Editing a nanobody against a Streptomyces SIMPL domain-containing protein

The target is a SIMPL domain-containing protein from Streptomyces: MISPQNAPYGTPDSPLLTVRGEAELEVDPEIARIAVTLTARGRDRRTTLDDLTRRNTTALDLLKSYGDTVENLSTGALTLTPELEPHRRGERVRTYHGVVRLTAELTDFTALGELTTRLADLELTRVDGPWWALRPTSPAHRTA

The starting binder is a nanobody, numbered sequentially along its chain: EVQLVESGGGLVQAGGSLRLSCVASGIIVENAMMAWYRQPPGNERDWVATIGRRRIMYADSVKGRFTVSRDNAKNTLYLQMNSLEPEDTATYYCWDFSNKIWGQGTLVTVSS

In silico complex, binder last:
Amino acid sequence: MISPQNAPYGTPDSPLLTVRGEAELEVDPEIARIAVTLTARGRDRRTTLDDLTRRNTTALDLLKSYGDTVENLSTGALTLTPELEPHRRGERVRTYHGVVRLTAELTDFTALGELTTRLADLELTRVDGPWWALRPTSPAHRTA
Amino acid sequence: EVQLVESGGGLVQAGGSLRLSCVASGIIVENAMMAWYRQPPGNERDWVATIGRRRIMYADSVKGRFTVSRDNAKNTLYLQMNSLEPEDTATYYCWDFSNKIWGQGTLVTVSS
């Protein structure tokens, strides 16, 4: 008998988690983890940082607005990196490149698609994931 | 039929307080994931707070000043707003996540 691999791997409706090191026991995941990367760029350090901060707040508020759906939420450090870029013949212009990365864990997979889409629609925002996992307290961890 | 009716808005001076109410019918507020949003004049709707079964989350701009609560006997969601600032001027809306429904809103005006 062939067990179809028709369950979509990595989809919100039927995620599949394979745990390496076990006898290929497959269990349904309980958590979807995503990462959100926000960037900003500009010639003025202060306005670039303000823009990055505003984008970070917007993304955080969107995630928080989903309440219990978002189990864990963390934000990394905001970084600004000065760069010298060619601008005119023989001249270099200092440009600042800002980056911040958020991580979130979701427990409601029906909301995952909607939330991911809304995050990806934000300007200068990239969403990576989902990565599937079990809860730390999952009964699947404790079956021995 | 699910219906949400906001009330309690009005004119208040900066530093003042107001309590908004969202009376629900067709859902049980006690177990619902619900939120408050606000729309400043001429702007998009902004998230204010979300209450679920386990947690209450607040936007940073209102944290410490606003409090969400439920009165299960009256099937009502409240937003207590303290230390109001002119930037809090907006129409405030109640939202139910399960049914994806808004109330009609209640206007809050904070004068300086």
């Amino acid at each position: 008998m062939i067990s179809p691999q028709n369950a979509p791997y990595g989809t919100p409706d039927s995620p599949l988690l394979t745990v390496r090191g076990e006898a290929e026991l497959e269990v349904d995941p309980e958590i979807a983890r995503i990462a959100v990367t926000l960037t900003a760029r500009g010639r003025d350090r202060r306005t670039t940082l303000d823009d990055l901060t505003r984008r970070n707040t917007t993304a955080l508020d969107l995630l928080k607005s989903y309440g219990d759906t978002v189990e864990n939420l963390s934000t990394g450090a905001l970084t600004l990196t000065p760069e010298l870029e060619p601008h005119r013949r023989g001249e270099r212009v200092r440009t600042y490149h800002g980056v911040v990365r958020l991580t979130a864990e979701l427990t409601d997979f029906t909301a995952l698609g909607e939330l991911t889409t809304r995050l990806a629609d934000l300007e200068l925002t990239r969403v990576d994931g989902p990565w599937w996992a079990l809860r730390p307290t999952s009964p699947a961890h404790r079956t021995a | 039929e699910v219906q949400l009716v906001e009330s309690g808005g009005g004119l208040v001076q900066a530093g003042g307080s107001l309590r908004l109410s969202c009376v629900a019918s067709g859902i049980i507020v006690e177990n619902a994931m619900m939120a408050w949003y606000r729309q400043p004049p001429g702007n998009e709707r902004d998230w204010v707070a979300t209450i679920g079964r386990r947690r209450i989350m607040y936007a940073d701009s209102v944290k410490g000043r606003f409090t969400v609560s439920r009165d299960n006997a009256k099937n009502t969601l409240y937003l207590q707003m303290n230390s109001l600032e002119p930037e809090d001027t907006a129409t405030y809306y109640c939202w139910d996540f399960s049914n994806k429904i808004w109330g009609q809103g209640t206007l809050v005006t904070v004068s300086s």

All structures and binding outcomes here are computed predictions, not measurements.

Problem: The binder's Arg55, in CDR2, forms a salt bridge with target Asp68 and hydrogen bonds to the target backbone at Gly67, Val70 and Glu71. Its Lys100, in CDR3, pairs with target Glu114. What consequence does changing arginine 55 to methionine and lysine 100 to tyrosine have for binding?

Solution: Predicted binding becomes much weaker, with no reliable placement on the target. Both edits remove a positive charge facing an acidic residue, and either loss could be responsible.

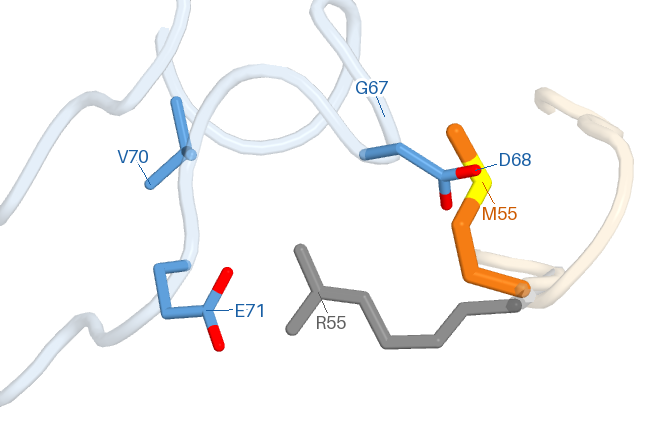
Arginine 55 to methionine on the earlier pose, with the old side chain gray, the new one orange, and target Gly67, Asp68, Val70 and Glu71 blue. Here and below, any dashes link polar atoms that lie close in one sampled model; only those that persist from model to model count as bonds in the text.

Problem: Binder Arg55 holds the target's Asp68 loop, while Phe97 in CDR3 rests against target Ser65 and Tyr66. Which direction does binding move with arginine 55 to tyrosine and phenylalanine 97 to leucine?

Solution: Sharply downward in the prediction, leaving the new contacts uncertain. Tyrosine cannot replace the salt bridge, and leucine probably covers less of the target helix.

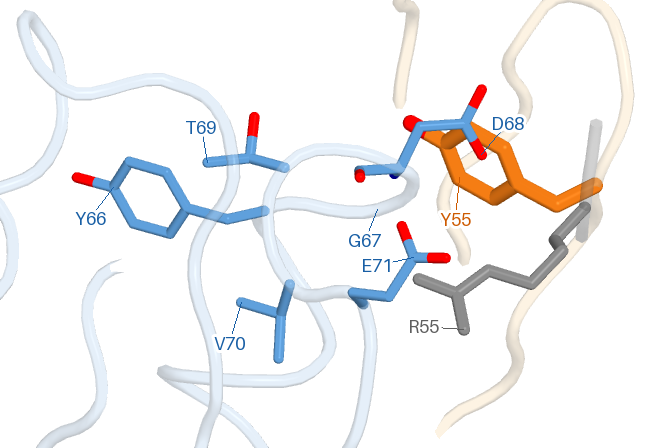
Arginine 55 to tyrosine on the earlier pose, beside target Tyr66 through Glu71.

Problem: In CDR2, Gly52 grazes target Asp68, and Arg54 hydrogen bonds with that residue and pairs with target Glu71. Does changing glycine 52 to arginine and arginine 54 to lysine raise, lower or preserve binding?

Solution: It greatly lowers predicted binding, and no convincing complex forms. Lysine keeps the charge, so crowding where the glycine sat seems the likelier cause.

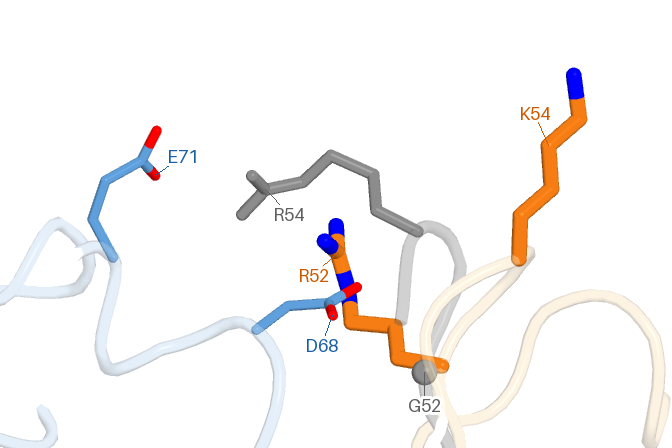
Glycine 52 to arginine and arginine 54 to lysine on the earlier pose, with target Asp68 and Glu71.

Problem: Next to binder Gly52, the backbone of Arg53 hydrogen bonds to target Asp68. What are glycine 52 to arginine and arginine 53 to glycine likely to do to binding?

Solution: They are predicted to diminish it severely, with no dependable pose. Net charge is unchanged, which suggests that the order of small and bulky residues in this loop matters.

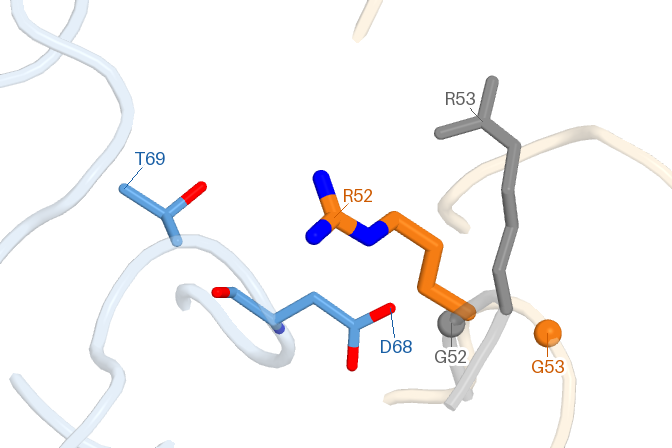
Glycine 52 to arginine and arginine 53 to glycine on the earlier pose, with target Asp68 and Thr69.

Problem: Binder Arg53 and Arg55 both reach target Asp68 through their backbones, and Arg55 adds its salt bridge. Would one anticipate weaker binding than the running best with arginine 53 to histidine and arginine 55 to serine?

Solution: Yes, far weaker binding is predicted, and the docking is uncertain. Less positive charge probably suits this acidic loop poorly. The starting design remains the running best.

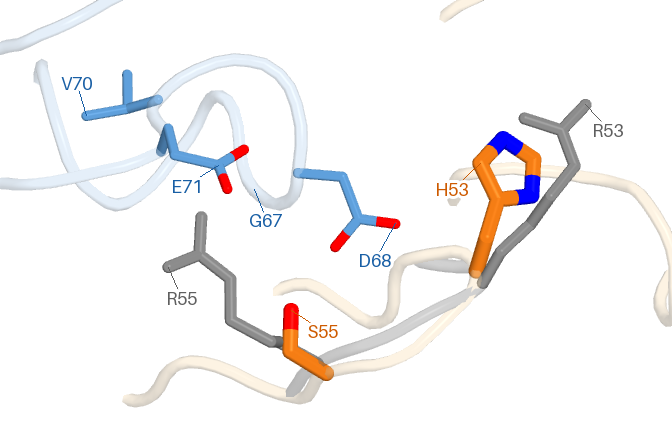
Arginine 53 to histidine and arginine 55 to serine on the earlier pose, with target Gly67, Asp68, Val70 and Glu71.

Problem: In CDR2, Arg54 engages target Asp68 and Glu71, and Met57 lies against target Lys64. Do arginine 54 to lysine and methionine 57 to asparagine make a better or a worse binder?

Solution: A better binder by prediction, and both edits carry forward into the running best. Binder Asn57 still lies against target Lys64 and adds a hydrogen bond to its backbone. Binder Lys54 keeps the salt bridge to target Glu71, but loses a bond to the Asp68 backbone and sits near the target's positive Arg135.

Elsewhere, binder Arg55 loses its bonds to the backbone of target Gly67 and Glu71, and binder Asp60 comes near the like-charged target Asp61. The short asparagine amide's new bond may outweigh these costs, though neither edit is tested alone.

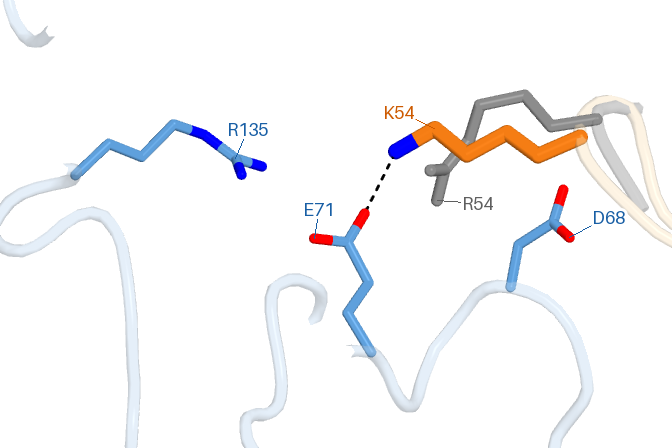
Arginine 54 to lysine, with target Asp68, Glu71 and Arg135.

Problem: Met33 in CDR1 nestles against target Tyr66, Gly67 and Asp68, and binder Asn57 bonds to the target's Lys64 backbone. What consequence do methionine 33 to leucine and asparagine 57 to aspartate have?

Solution: Modelled binding becomes much weaker, without a trustworthy pose. Branched leucine may fit less well than flexible methionine, and aspartate cannot donate a hydrogen bond to a backbone carbonyl.

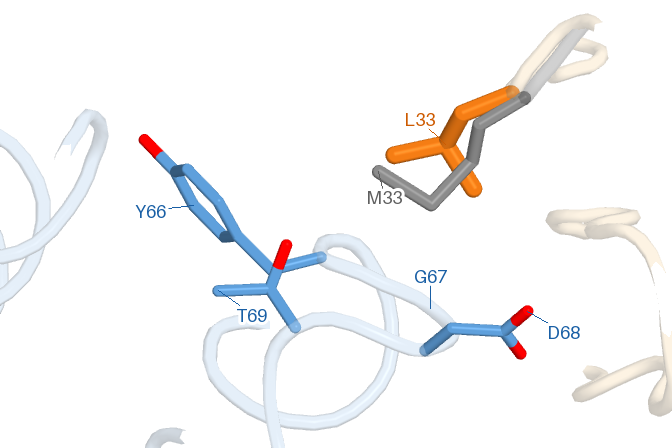
Methionine 33 to leucine on the earlier pose, beside target Tyr66 through Thr69.

Problem: Binder Met33 covers target Tyr66 through Asp68, and binder Arg55 bonds with target Asp68 and Val70. Which way does binding move with methionine 33 to valine and arginine 55 to alanine?

Solution: Steeply downward, as computed, and the complex is poorly defined. Both side chains shorten, probably sacrificing packing along with the salt bridge.

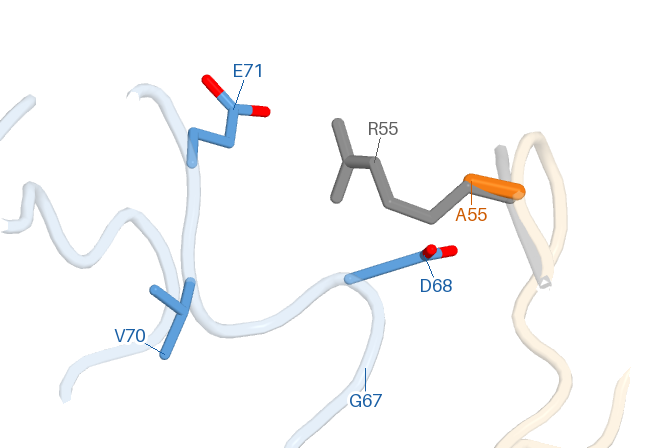
Arginine 55 to alanine on the earlier pose, with target Gly67, Asp68, Val70 and Glu71.

Problem: Binder Met33 and Lys54 both touch target Asp68, and the lysine pairs with target Glu71. Do methionine 33 to leucine and lysine 54 to arginine raise, lower or preserve binding?

Solution: They lower predicted binding greatly, leaving no clear placement. Arginine at 54 docks in the starting design, so suspicion falls mainly on the leucine.

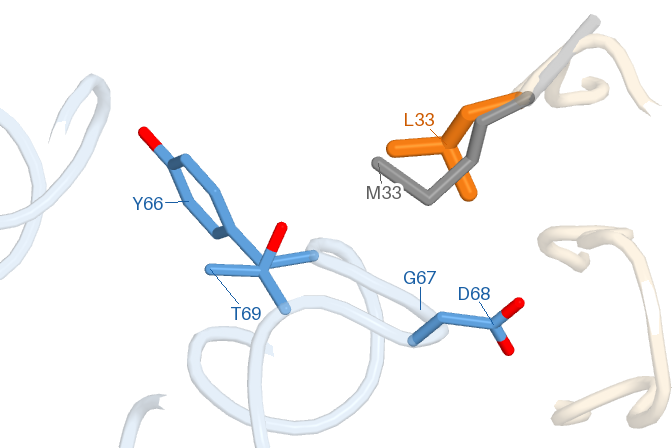
Methionine 33 to leucine on the earlier pose, near target Tyr66, Gly67, Asp68 and Thr69.

Problem: Thr50 in CDR2 touches target Ser65 and Gly67 and bonds to the Ser65 backbone, as binder Asn57 does to that of target Lys64. What are threonine 50 to serine and asparagine 57 to histidine likely to do?

Solution: They are expected to diminish binding greatly, and the new contacts are unreliable. Serine lacks a methyl group for packing, and histidine's ring may misplace the hydrogen bond donor.

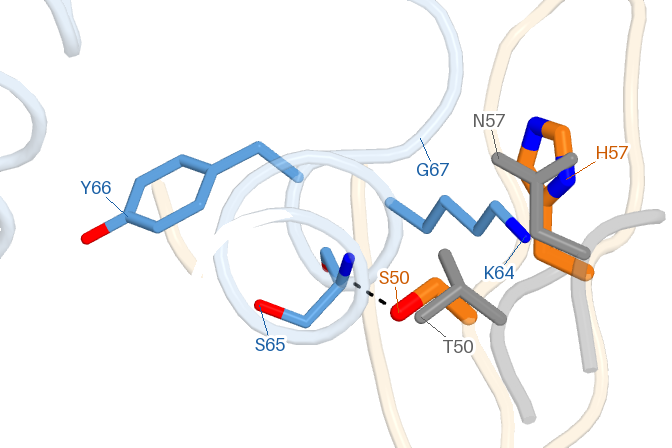
Threonine 50 to serine and asparagine 57 to histidine, with target Lys64 through Gly67.

Problem: In CDR2, Arg53 meets target Asp68 through its own backbone, and Tyr58 only brushes target Lys64. Would one anticipate weaker binding with arginine 53 to tyrosine and tyrosine 58 to phenylalanine?

Solution: Yes, much weaker binding is predicted, with no settled pose. Neither original side chain makes a substantial target contact, so the contacts do not explain this.

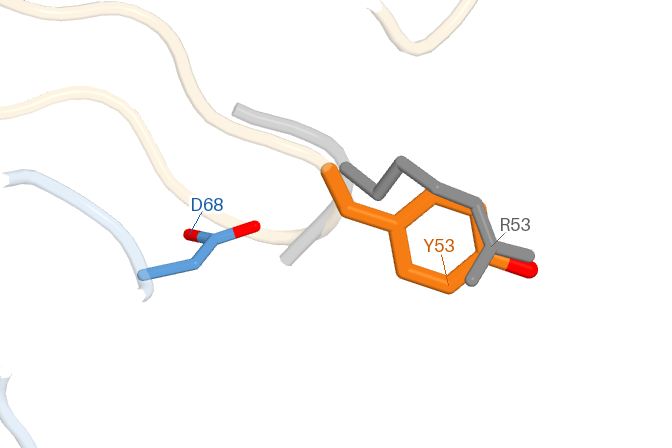
Arginine 53 to tyrosine on the earlier pose, beside target Asp68.

Problem: Binder Gly52 skims target Asp68, and binder Asn57 bonds to target Lys64. Do glycine 52 to asparagine and asparagine 57 to isoleucine give a better or a worse binder?

Solution: A far worse one in the prediction, which cannot place this mutant securely. Isoleucine has no side-chain hydrogen bond to offer, and added bulk at 52 may disturb the loop.

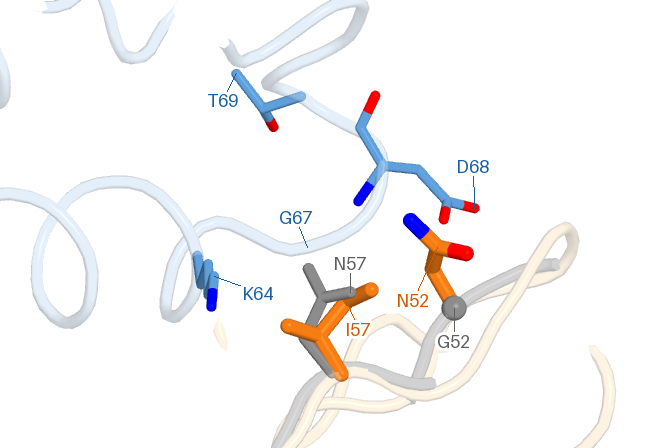
Glycine 52 to asparagine and asparagine 57 to isoleucine on the earlier pose, with target Lys64, Gly67, Asp68 and Thr69.

Problem: Binder Met33 lies across target Tyr66 through Asp68, while Ala59 in CDR2 hardly reaches target Asp61. What consequence do methionine 33 to leucine and alanine 59 to glycine have?

Solution: Computed binding becomes much weaker, and the pose is doubtful. Every mutant with leucine at 33 fares badly, suggesting that methionine's shape matters, although glycine could also loosen the backbone.

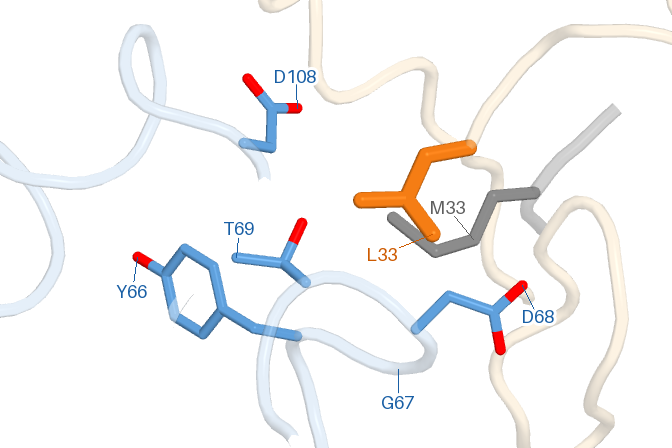
Methionine 33 to leucine, with target Tyr66 through Thr69 and Asp108.

Problem: Binder Lys54 and Arg55 form salt bridges with target Glu71 and Asp68, respectively. Which direction does binding move with lysine 54 to tyrosine and arginine 55 to asparagine?

Solution: Far downward by prediction, with no credible docking. Neutral side chains give up both charge pairs with the acidic loop, which is the probable cause.

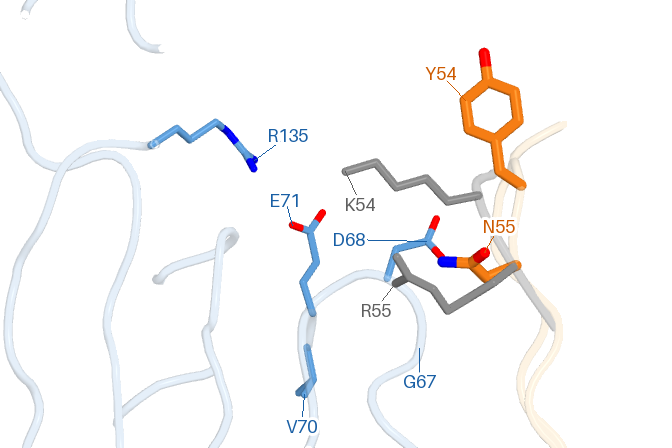
Lysine 54 to tyrosine and arginine 55 to asparagine on the earlier pose, with target Asp68, Val70, Glu71 and Arg135.

Problem: Binder Gly52 lightly touches target Asp68, and binder Phe97 leans on target Tyr66. Do glycine 52 to asparagine and phenylalanine 97 to tyrosine raise, lower or preserve binding?

Solution: They sharply lower modelled binding, and the interface is unresolved. Losing the glycine is again a plausible cause, but an unwelcome hydroxyl at 97 cannot be excluded.

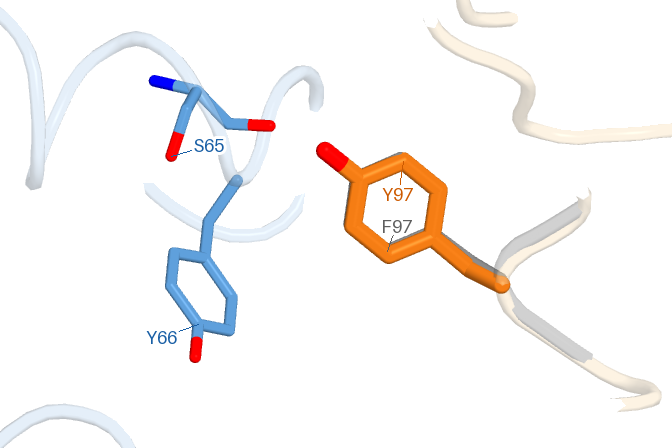
Phenylalanine 97 to tyrosine on the earlier pose, with target Ser65 and Tyr66.

Problem: Glu30 in CDR1 has no lasting contact with the target, and binder Ala59 just grazes target Asp61. What are glutamate 30 to arginine and alanine 59 to arginine likely to do to binding?

Solution: They are predicted to enhance it, and both join the running best. Binder Arg30 still has no steady partner, and Arg59 only grazes target Asp61, but binder Asp60 no longer sits close to that aspartate. Direct contacts explain little here. Relieved repulsion, or more positive charge near an acidic site, may account for the gain, which cannot be assigned to either edit.

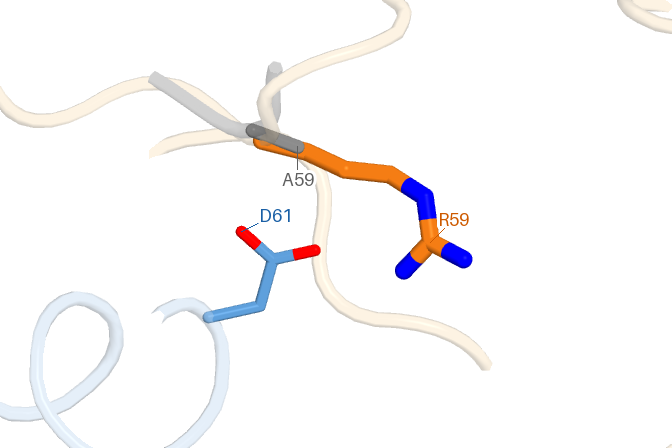
Alanine 59 to arginine, beside target Asp61.

Problem: Binder Asn57 bonds to the target's Lys64 backbone, and binder Arg59 brushes target Asp61. Would one anticipate weaker binding than the running best with asparagine 57 to phenylalanine and arginine 59 to lysine?

Solution: Yes, weaker binding is predicted, and neither edit is kept. Binder Lys59 gains a salt bridge with target Asp61, while binder Phe57 presses on target Lys64 and Gly67 but loses the hydrogen bond. That bond may be worth more than the added contacts.

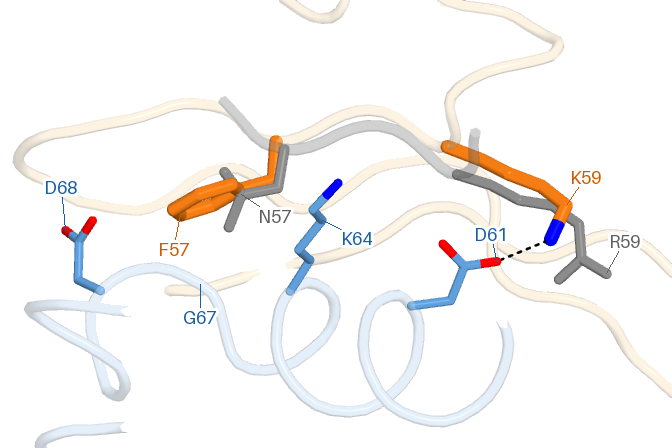
Asparagine 57 to phenylalanine and arginine 59 to lysine, with target Asp61, Lys64, Gly67 and Asp68.

The best design overall carries glutamate 30 to arginine, arginine 54 to lysine, methionine 57 to asparagine and alanine 59 to arginine: EVQLVESGGGLVQAGGSLRLSCVASGIIVRNAMMAWYRQPPGNERDWVATIGRKRINYRDSVKGRFTVSRDNAKNTLYLQMNSLEPEDTATYYCWDFSNKIWGQGTLVTVSS

It is predicted to bind better than the start, with moderate confidence in its modelled interface.

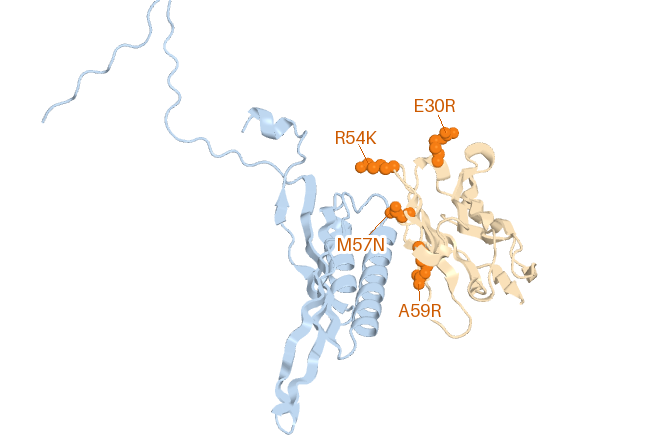
The final complex, with the target pale blue, the binder pale orange and the side chains that differ from the start as orange spheres.

Against this target, the predictions favor a positively charged CDR2 along the acidic loop. The binder's backbone at 53 to 55 bonds to target Asp68, with Arg55 pairing with that same residue and Lys54 with target Glu71. Beside the target helix they favor compact polar side chains, binder Thr50 and Asn57, that bond to the backbone of target Ser65 and Lys64. Packing comes from the binder's flexible Met33 and aromatic Phe97 around target Tyr66, and from the unedited framework Trp47 on target Asp61, Lys64 and Ser65. Arginines at binder positions 30 and 59 are favored together.

The predictions disfavor a neutral residue at binder position 55, larger residues in place of Gly52, branched ones at 33, and the replacements tried for Thr50, Arg53, Asn57 and Phe97. Because every mutant carries two edits, each preference at a single position remains an inference.